Engineer: What surface of the target, ureidoglycolate hydrolase from Paenibacillus, does this minibinder cover?
Target sequence: MRELNIHKLKIRTTDDPLFETVARMAKPPQMTSEKSLFAPAYGSFNIADGTVVDLSYLYEPGSDTPWSKPRNRFDRHLFTEELWMVSEGDFYVPFGLCKNPDDPEDIPQPDEIHCFLIRKGDVFVLKPNVWHCGPWPREKGMAVSFYMALSGHRQSASGGNVDYIMKDFAGDWAILPDLDDSGRPL
Starting binder: FKVKPFALEFKNKKSGYLKIVSEDGIVELFDDGKLIYRFKAKSQEEYHQALFTVLMIVKNIVAERAKQ

Predicted starting complex, target first:
């Protein structure tokens, strides 16, 4: 394995303004009128015309050192949004809006990527062209699971569908969350 | 058990207005304002099942309406 250049990512919450650049949080109804059948929802999931919703379930098993695996490979979807509904576990996850989304050869850069604490029960919609990869579970020994729904052309990257791009950082760069030995933000 | 409440709208020209509301362990799905699914979960496991069920209903409605 080549020697990696590690970039440590500050842990941000979903209240950080940077989260709104990558996702839309589905917030709880805070007032009685927001529970109304006709009140606008705080979150939305746009479904592309002529497509279906692909539903999947992601499970990351528990580990004694869940935050120690460096990440350097990221996915983005060109046209589809990605709904995340966290069913179990808190986790840290790297997201970054692609700077040149119309360039299929564009690659992620370490300084584009921000790390967010996502909590059990969070529901949010990831925007198109957001670099993303697998989570780091927050708790030692605890699994993470969430439902994902994709709207549109994600049905198969192997089938010539251009909605899906996977790229590495340039060189030997990788990221880790900036945590203490107990898995809490520094 | 406790879960964070949320409200989420699914938008599409053909699928119309589908809305999930989750609060106090109750998961509801509205289709253009009409309640079409409601389940009161008694546990975290039942809540996960309700979320999966409501997402499957949305998926099926969207797929059916995409044929039209």
């Amino acid at each position: 394995m080549r020697e990696l250049n590690i970039h440590k990512l500050k842990i941000r919450t979903t209240d950080d303004p940077l989260f709104e650049t990558v996702a839309r949080m589905a917030k709880p109804p805070q007032m009685t009128s927001e529970k109304s059948l006709f009140a606008p929802a705080y979150g939305s999931f746009n479904i592309a015309d002529g497509t279906v919703v692909d539903l999947s379930y992601l499970y990351e098993p528990g580990s004694d050192t869940p935050w120690s695996k460096p990440r350097n490979r990221f996915d983005r979807h060109l046209f589809t949004e990605e709904l995340w509904m966290v069913s179990e576990g808190d986790f840290y996850v790297p997201f970054g809006l692609c700077k040149n989304p119309d360039d299929p050869e564009d690659i992620p850069q370490p300084d584009e990527i921000h790390c967010f604490l996502i909590r059990k029960g969070d529901v949010f919609v990831l925007k198109p062209n957001v670099w993303h990869c697998g989570p780091w579970p927050r708790e030692k020994g605890m699994a993470v699971s969430f439902y994902m729904a994709l709207s549109g052309h994600r049905q198969s990257a192997s089938g010539g569908n251009v909605d899906y791009i996977m790229k590495d950082f340039a060189g030997d760069w990788a990221i880790l969350p900036d945590l203490d030995d107990s898995g809490r933000p520094l | 058990f406790k879960v964070k409440p949320f409200a989420l709208e699914f938008k599409n020209k053909k699928s119309g207005y589908l809305k999930i509301v989750s609060e106090d362990g109750i998961v509801e799905l509205f289709d253009d304002g009409k309640l079409i699914y409601r389940f009161k979960a008694k546990s975290q496991e039942e809540y996960h099942q309700a979320l999966f069920t409501v997402l499957m209903i949305v998926k099926n409605i969207v797929a059916e309406r995409a044929k039209q």

Analyst: It covers a set of strands and their adjoining loops. The binder's first strand pairs with the target backbone around G43, F45 and I47, while its helix lies over the target's V53, L55, M85 and Y147. All structures and binding outcomes here come from computation, with no experimental measurement. Each trial is compared with the parent sequence, the best design up to that point.

Engineer: The first trial changes K to E at position 11 and N to H at position 12. Binder K11 pairs with the backbone of target F45 and I47, and N12 rests on I47 and hydrogen bonds to its backbone. Good or bad for binding?

Analyst: Bad, by prediction, and no reliable binding pose emerges. Histidine may not reproduce asparagine's hydrogen bond, or glutamate may be repelled by target D49.

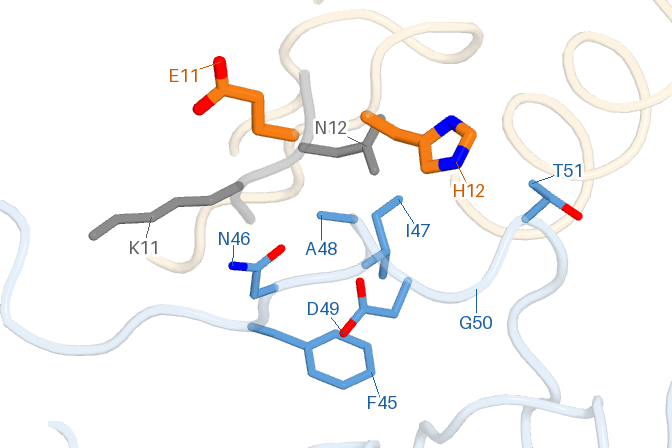
K to E at position 11 and N to H at position 12 near target F45, I47 and D49, with old side chains gray, new ones orange and target residues blue. Throughout, dashed lines are the polar contacts of just the one model drawn; a bond that most other predictions lack is treated as absent in the text.

Engineer: Take F to H at position 52, in the binder helix, where phenylalanine lies against target L55 and Y147. Should this bind worse than the parent sequence?

Analyst: No, it is predicted to bind better, and becomes the parent sequence. H52 keeps target Y147 but leaves L55, while binder V62 gains target V52. A smaller, more polar ring may suit the neighboring tyrosine.

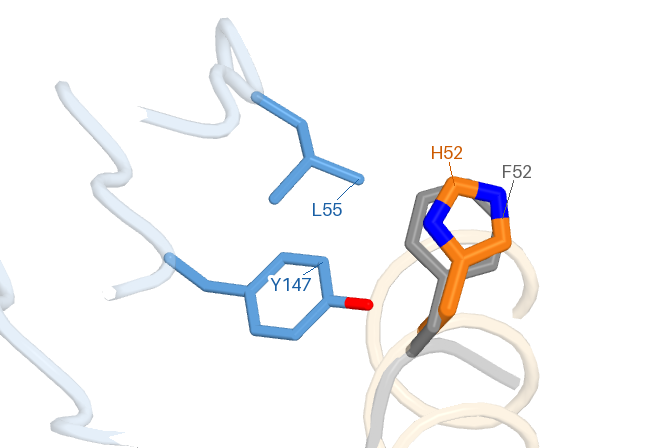
F to H at position 52, beside target L55 and Y147.

Engineer: Is the interaction likely to be reinforced by K to E at position 4 with L to K at position 55? Binder K4, in a loop, touches target G121 and forms a salt bridge with D122. Binder L55, in the helix, meets the target's L55, M85 and Y147.

Analyst: No, likely badly undermined, with no dependable pose. One mutation puts like charges together and the other brings charge into a hydrophobic patch. Either could be responsible.

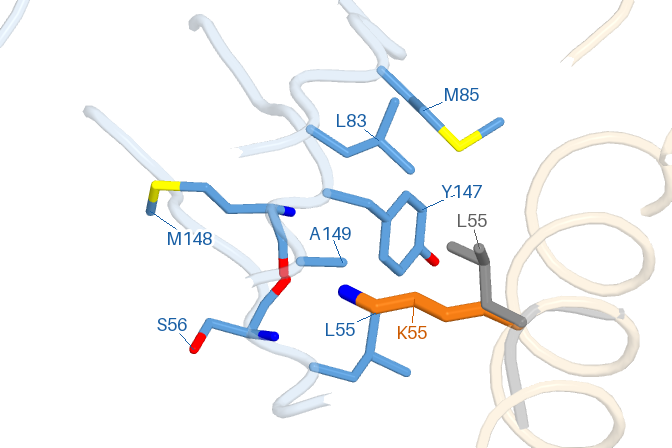
L to K at position 55, overlaid on the parent pose near target L55, M85 and Y147.

Engineer: In the helix, binder M56 contacts target L55, and K59 grazes target V53. Good or bad: M to A at position 56 with K to M at position 59?

Analyst: Very bad in the prediction, which cannot place the binder with confidence. Alanine gives up hydrophobic surface and methionine removes a charge, but these modest contacts don't explain so large a loss.

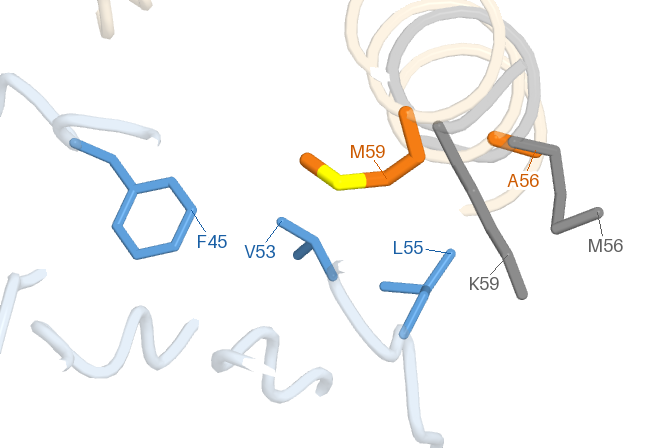
M to A at position 56 and K to M at position 59, near target F45, V53 and L55.

Engineer: Should F to L at position 6 with E to N at position 9 weaken binding? In the first strand, F6 sits against target A26, M85 and V123, and E9 pairs with the backbone of target G43 and F45.

Analyst: Yes, predicted binding is far worse, and the pose becomes uncertain. Leucine may underfill the ring's space. Asparagine can make the same backbone bonds but is less inclined to form strands.

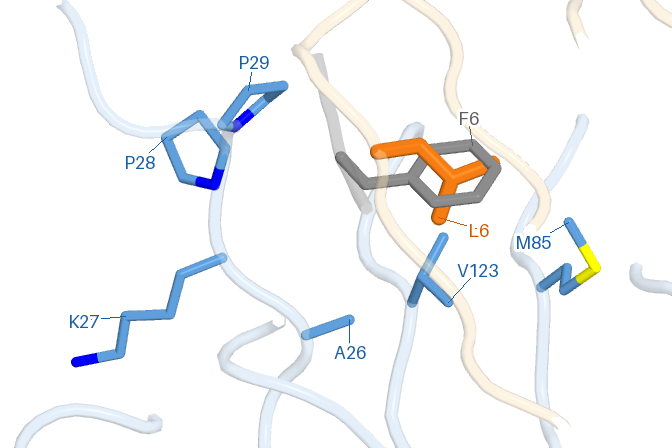
F to L at position 6, overlaid on the parent pose near target A26, M85 and V123.

Engineer: Binder Q44 only brushes target S87, E88 and K120, and A66, at the helix's far end, just reaches target T51. Would Q to N at position 44 with A to L at position 66 reinforce the interaction?

Analyst: Yes, likely greatly reinforced, and both enter the parent sequence. N44 still skims target S87 and K120, while L66 settles onto target G50 and T51. Binder H48 loses a hydrogen bond to target Y147, binder L55 loses contact with that tyrosine, and binder V62 leaves target V52. Leucine's longer reach plausibly helps, though neither mutation is tested alone.

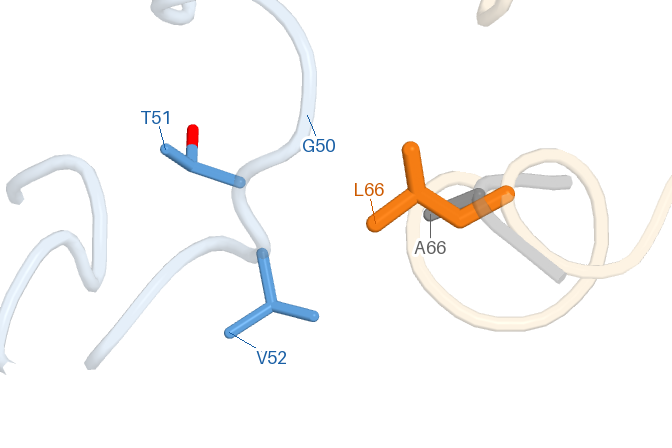
A to L at position 66, beside target G50, T51 and V52.

Engineer: Good or bad: L to W at position 8 with K to M at position 59? The binder's strand residue L8 touches target G43, S44 and L83, and K59 now lies along target V53 and L55.

Analyst: Very bad, as modelled, with no trustworthy pose. Tryptophan may be too bulky here. However, both trials containing M59 fare poorly, so losing the lysine could also matter.

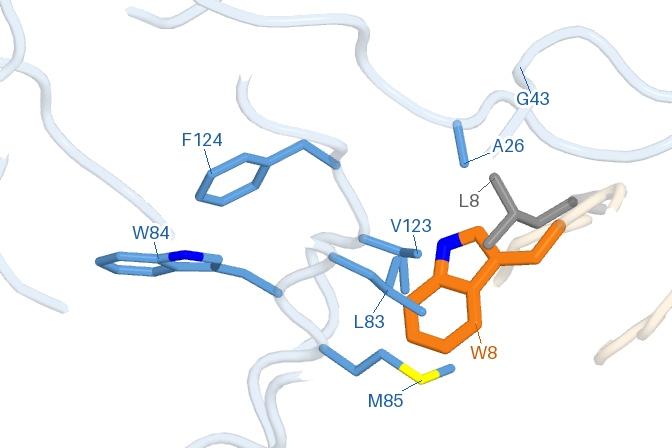
L to W at position 8, overlaid on the parent pose near target G43, L83 and M85.

Engineer: Binder S22, in the second strand, has only a glancing contact with target P29. Should S to H at position 22 bind worse?

Analyst: Yes, it is expected to bind worse. H22 hardly reaches P29 either. Binder K4 and K19 gain contact with target D122 and A41 respectively, and binder E23 trades target P29 for a salt bridge with K35. These shifts don't clearly explain the decline.

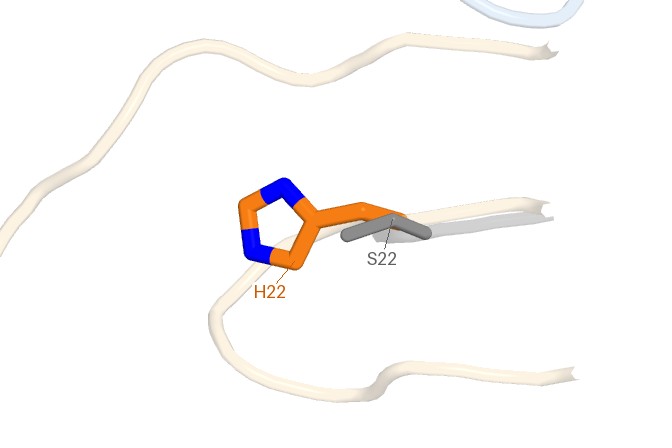
S to H at position 22, with no target residue close enough to be drawn.

Engineer: Is the interaction likely to be reinforced by F to M at position 6 with K to F at position 19? Binder F6 contacts target A26, M85 and V123. K19, in the second strand, touches target F38 and hydrogen bonds to the A39 backbone.

Analyst: No, likely severely undermined, and the binder's placement is unresolved. Flexible methionine may replace a flat ring poorly, and phenylalanine lacks lysine's hydrogen-bonding amine.

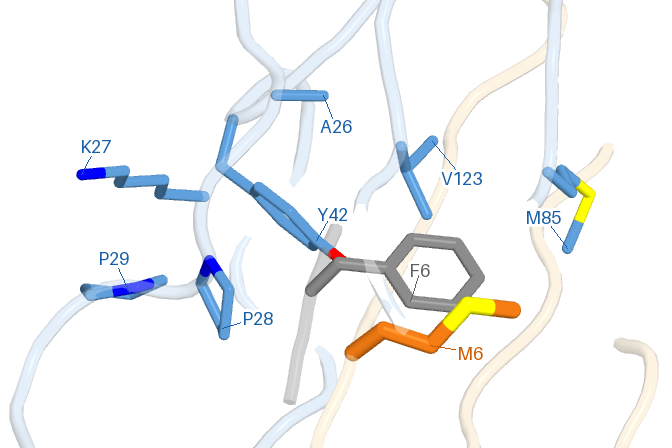
F to M at position 6, near target A26, M85 and V123.

Engineer: Binder Y17, in the second strand, now has no lasting target contact, and L51, in the helix, touches target M85. Good or bad: Y to V at position 17 with L to V at position 51?

Analyst: Good, by prediction, so the parent sequence takes both. V17 makes no steady contact, but V51 touches target M85 and Y147, and binder L55 regains Y147. Binder F6 loses target A26, and binder M56 loses target L55. The shorter side chain at 51 may let the helix seat better, or V17 may favor its strand.

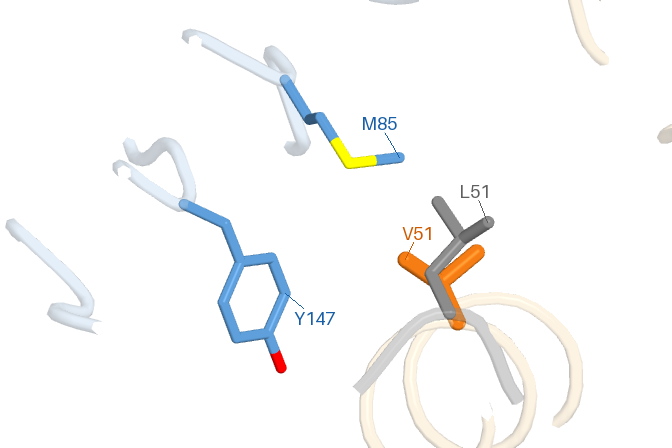
L to V at position 51, beside target M85 and Y147.

Engineer: Should K to E at position 4 with F to K at position 6 bind worse? Binder K4 meets target G121 and D122, and F6 covers target M85 and V123.

Analyst: Yes, far worse in the model, without a credible pose. Glutamate would face an acidic partner, and lysine would put charge against nonpolar side chains.

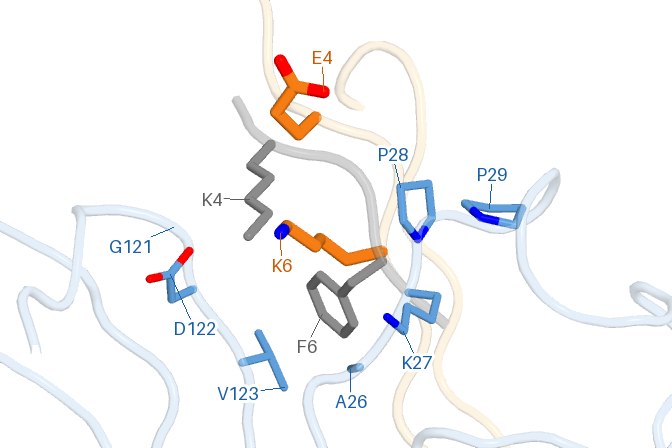
K to E at position 4 and F to K at position 6, overlaid on the parent pose near target D122 and V123.

Engineer: Would K to L at position 4 with E to W at position 23 reinforce the interaction? Binder K4 pairs with target D122, while E23, in the second strand, rests on target P29 and forms a salt bridge with K35.

Analyst: No, likely heavily undermined, and no convincing pose appears. Neither replacement can form a salt bridge, and tryptophan adds considerable bulk.

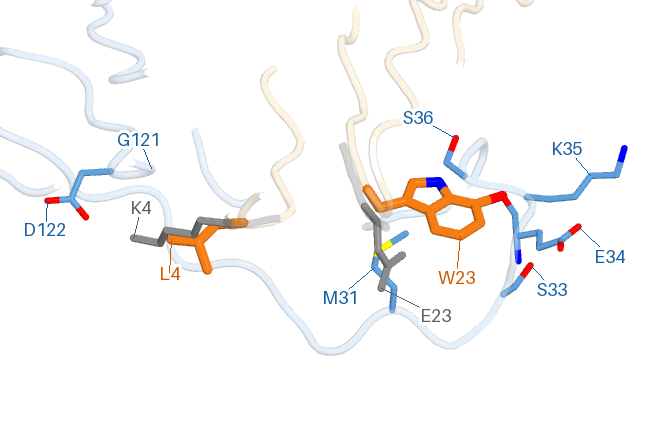
K to L at position 4 and E to W at position 23, near target D122 and K35.

Engineer: And E to L at position 23 alone, again altering the residue that meets target P29 and K35: good or bad?

Analyst: Neither: predicted binding is about the same, and the parent sequence stays. L23 keeps P29 without the salt bridge, and binder N12 loses a hydrogen bond to target D49. That salt bridge seems dispensable, which points to losing K4 or adding tryptophan as the previous trial's problem.

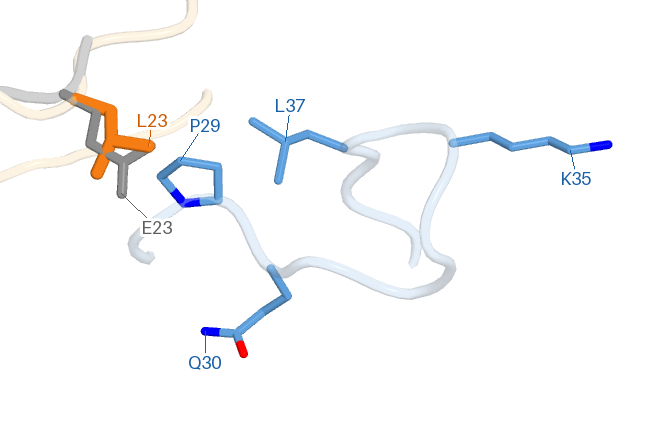
E to L at position 23, near target P29 and K35.

Engineer: Binder F10, in the first strand, nestles against target F45, I47 and L83. Should F to L at position 10 bind worse?

Analyst: Yes, it is predicted to bind far worse. L10 retains F45 and I47 but misses L83. Binder M56 regains target L55, and binder N12 loses its bond to target D49. This mutation stands alone, so the full aromatic ring seems needed to span the patch.

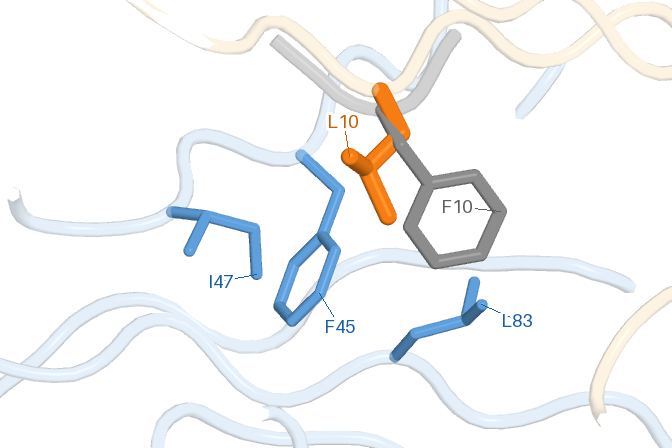
F to L at position 10, among target F45, I47 and L83.

Engineer: Is the interaction likely to be reinforced by V to L at position 17, where the binder's valine has no stable target contact?

Analyst: No, likely undermined. Leucine makes no stable contact either, so the interface offers no explanation. Valine's preference for strands may support the binder's own fold.

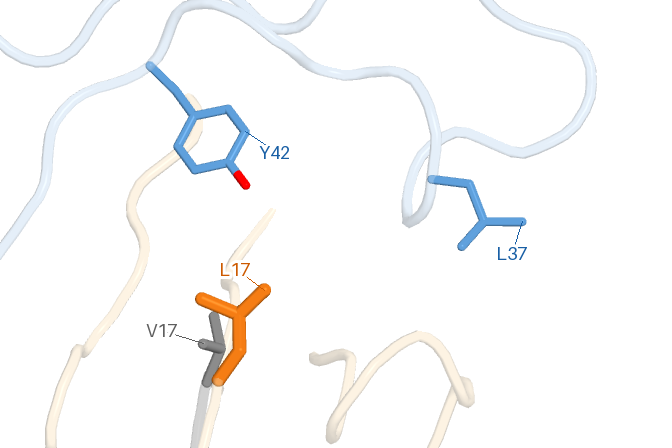
V to L at position 17, near target L37 and Y42.

Engineer: Good or bad: F to I at position 6 with L to Y at position 55? Binder F6 touches target M85 and V123, and binder L55 touches target L55, M85 and Y147.

Analyst: Very bad, as computed, leaving the pose in doubt. Isoleucine may leave a gap while tyrosine crowds the helix contact. Every replacement of F6 fares poorly, though always alongside another mutation.

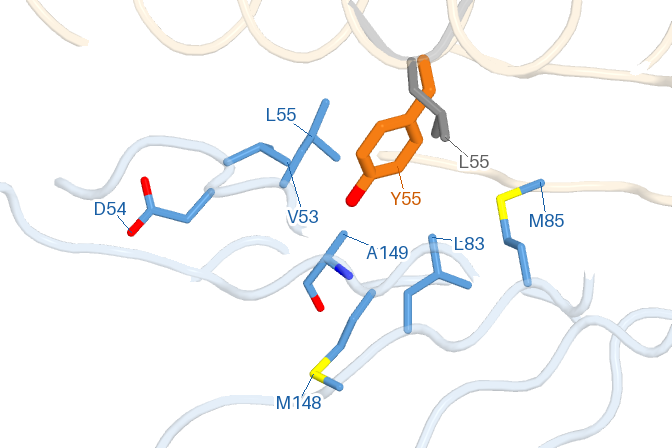
L to Y at position 55, overlaid on the parent pose near target L55, L83 and M85.

Engineer: Should F to A at position 10 with K to Y at position 19 bind worse? Binder F10 contacts target F45, I47 and L83, while K19 now only skims target L37.

Analyst: Yes, predicted binding is far worse, with no settled pose. Alanine removes even more of the side chain than leucine does, which could suffice. The tyrosine's effect remains unknown.

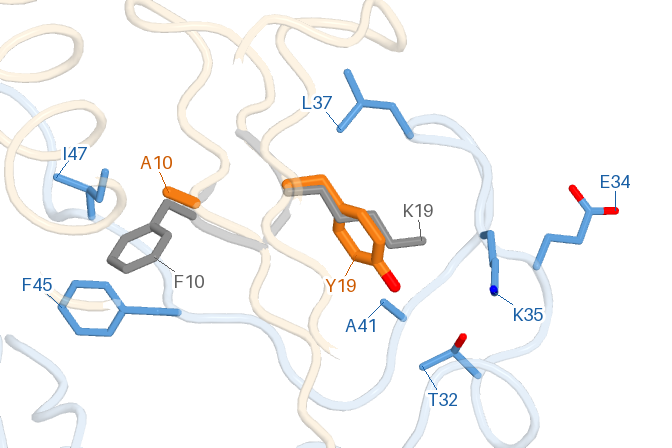
F to A at position 10 and K to Y at position 19, overlaid on the parent pose near target F45, I47 and L37.

Engineer: Which design comes out best overall?

Analyst: The one carrying V17, N44, V51, H52 and L66. It is predicted to bind far better than the start, with a confidently modelled interface in which binder H48 and H52 both hydrogen bond to target Y147.
Final binder: FKVKPFALEFKNKKSGVLKIVSEDGIVELFDDGKLIYRFKAKSNEEYHQAVHTVLMIVKNIVAERLKQ

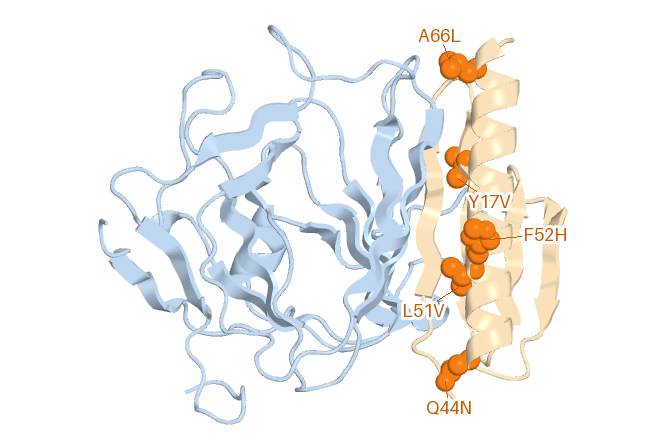
The final complex, with the target pale blue, the binder pale orange and side chains that differ from the start as orange spheres.

Engineer: So what does this target want from a binder?

Analyst: The predictions favor a strand that pairs with the target backbone at K27, G43, F45 and I47, with phenylalanine at binder position 10 spanning target F45, I47 and L83. Paired mutations suggest, less firmly, keeping binder K4 opposite target D122, F6 over target M85 and V123, and L8 and N12 along the strand.

In the binder helix, they favor histidine at 52 beside target Y147. With the same caution about pairs, they favor compact hydrophobic side chains at 51 and 55, lysine at 59, and leucine at 66 reaching target G50 and T51. Binder position 23 tolerates leucine, while 17 prefers valine to leucine and 22 prefers serine to histidine. They argue against shrinking F10 and, more tentatively, against replacing F6, reversing the charge at 4, or placing charge or large rings at binder positions 8 or 55, of which only tryptophan at 8 and lysine and tyrosine at 55 are actually tried.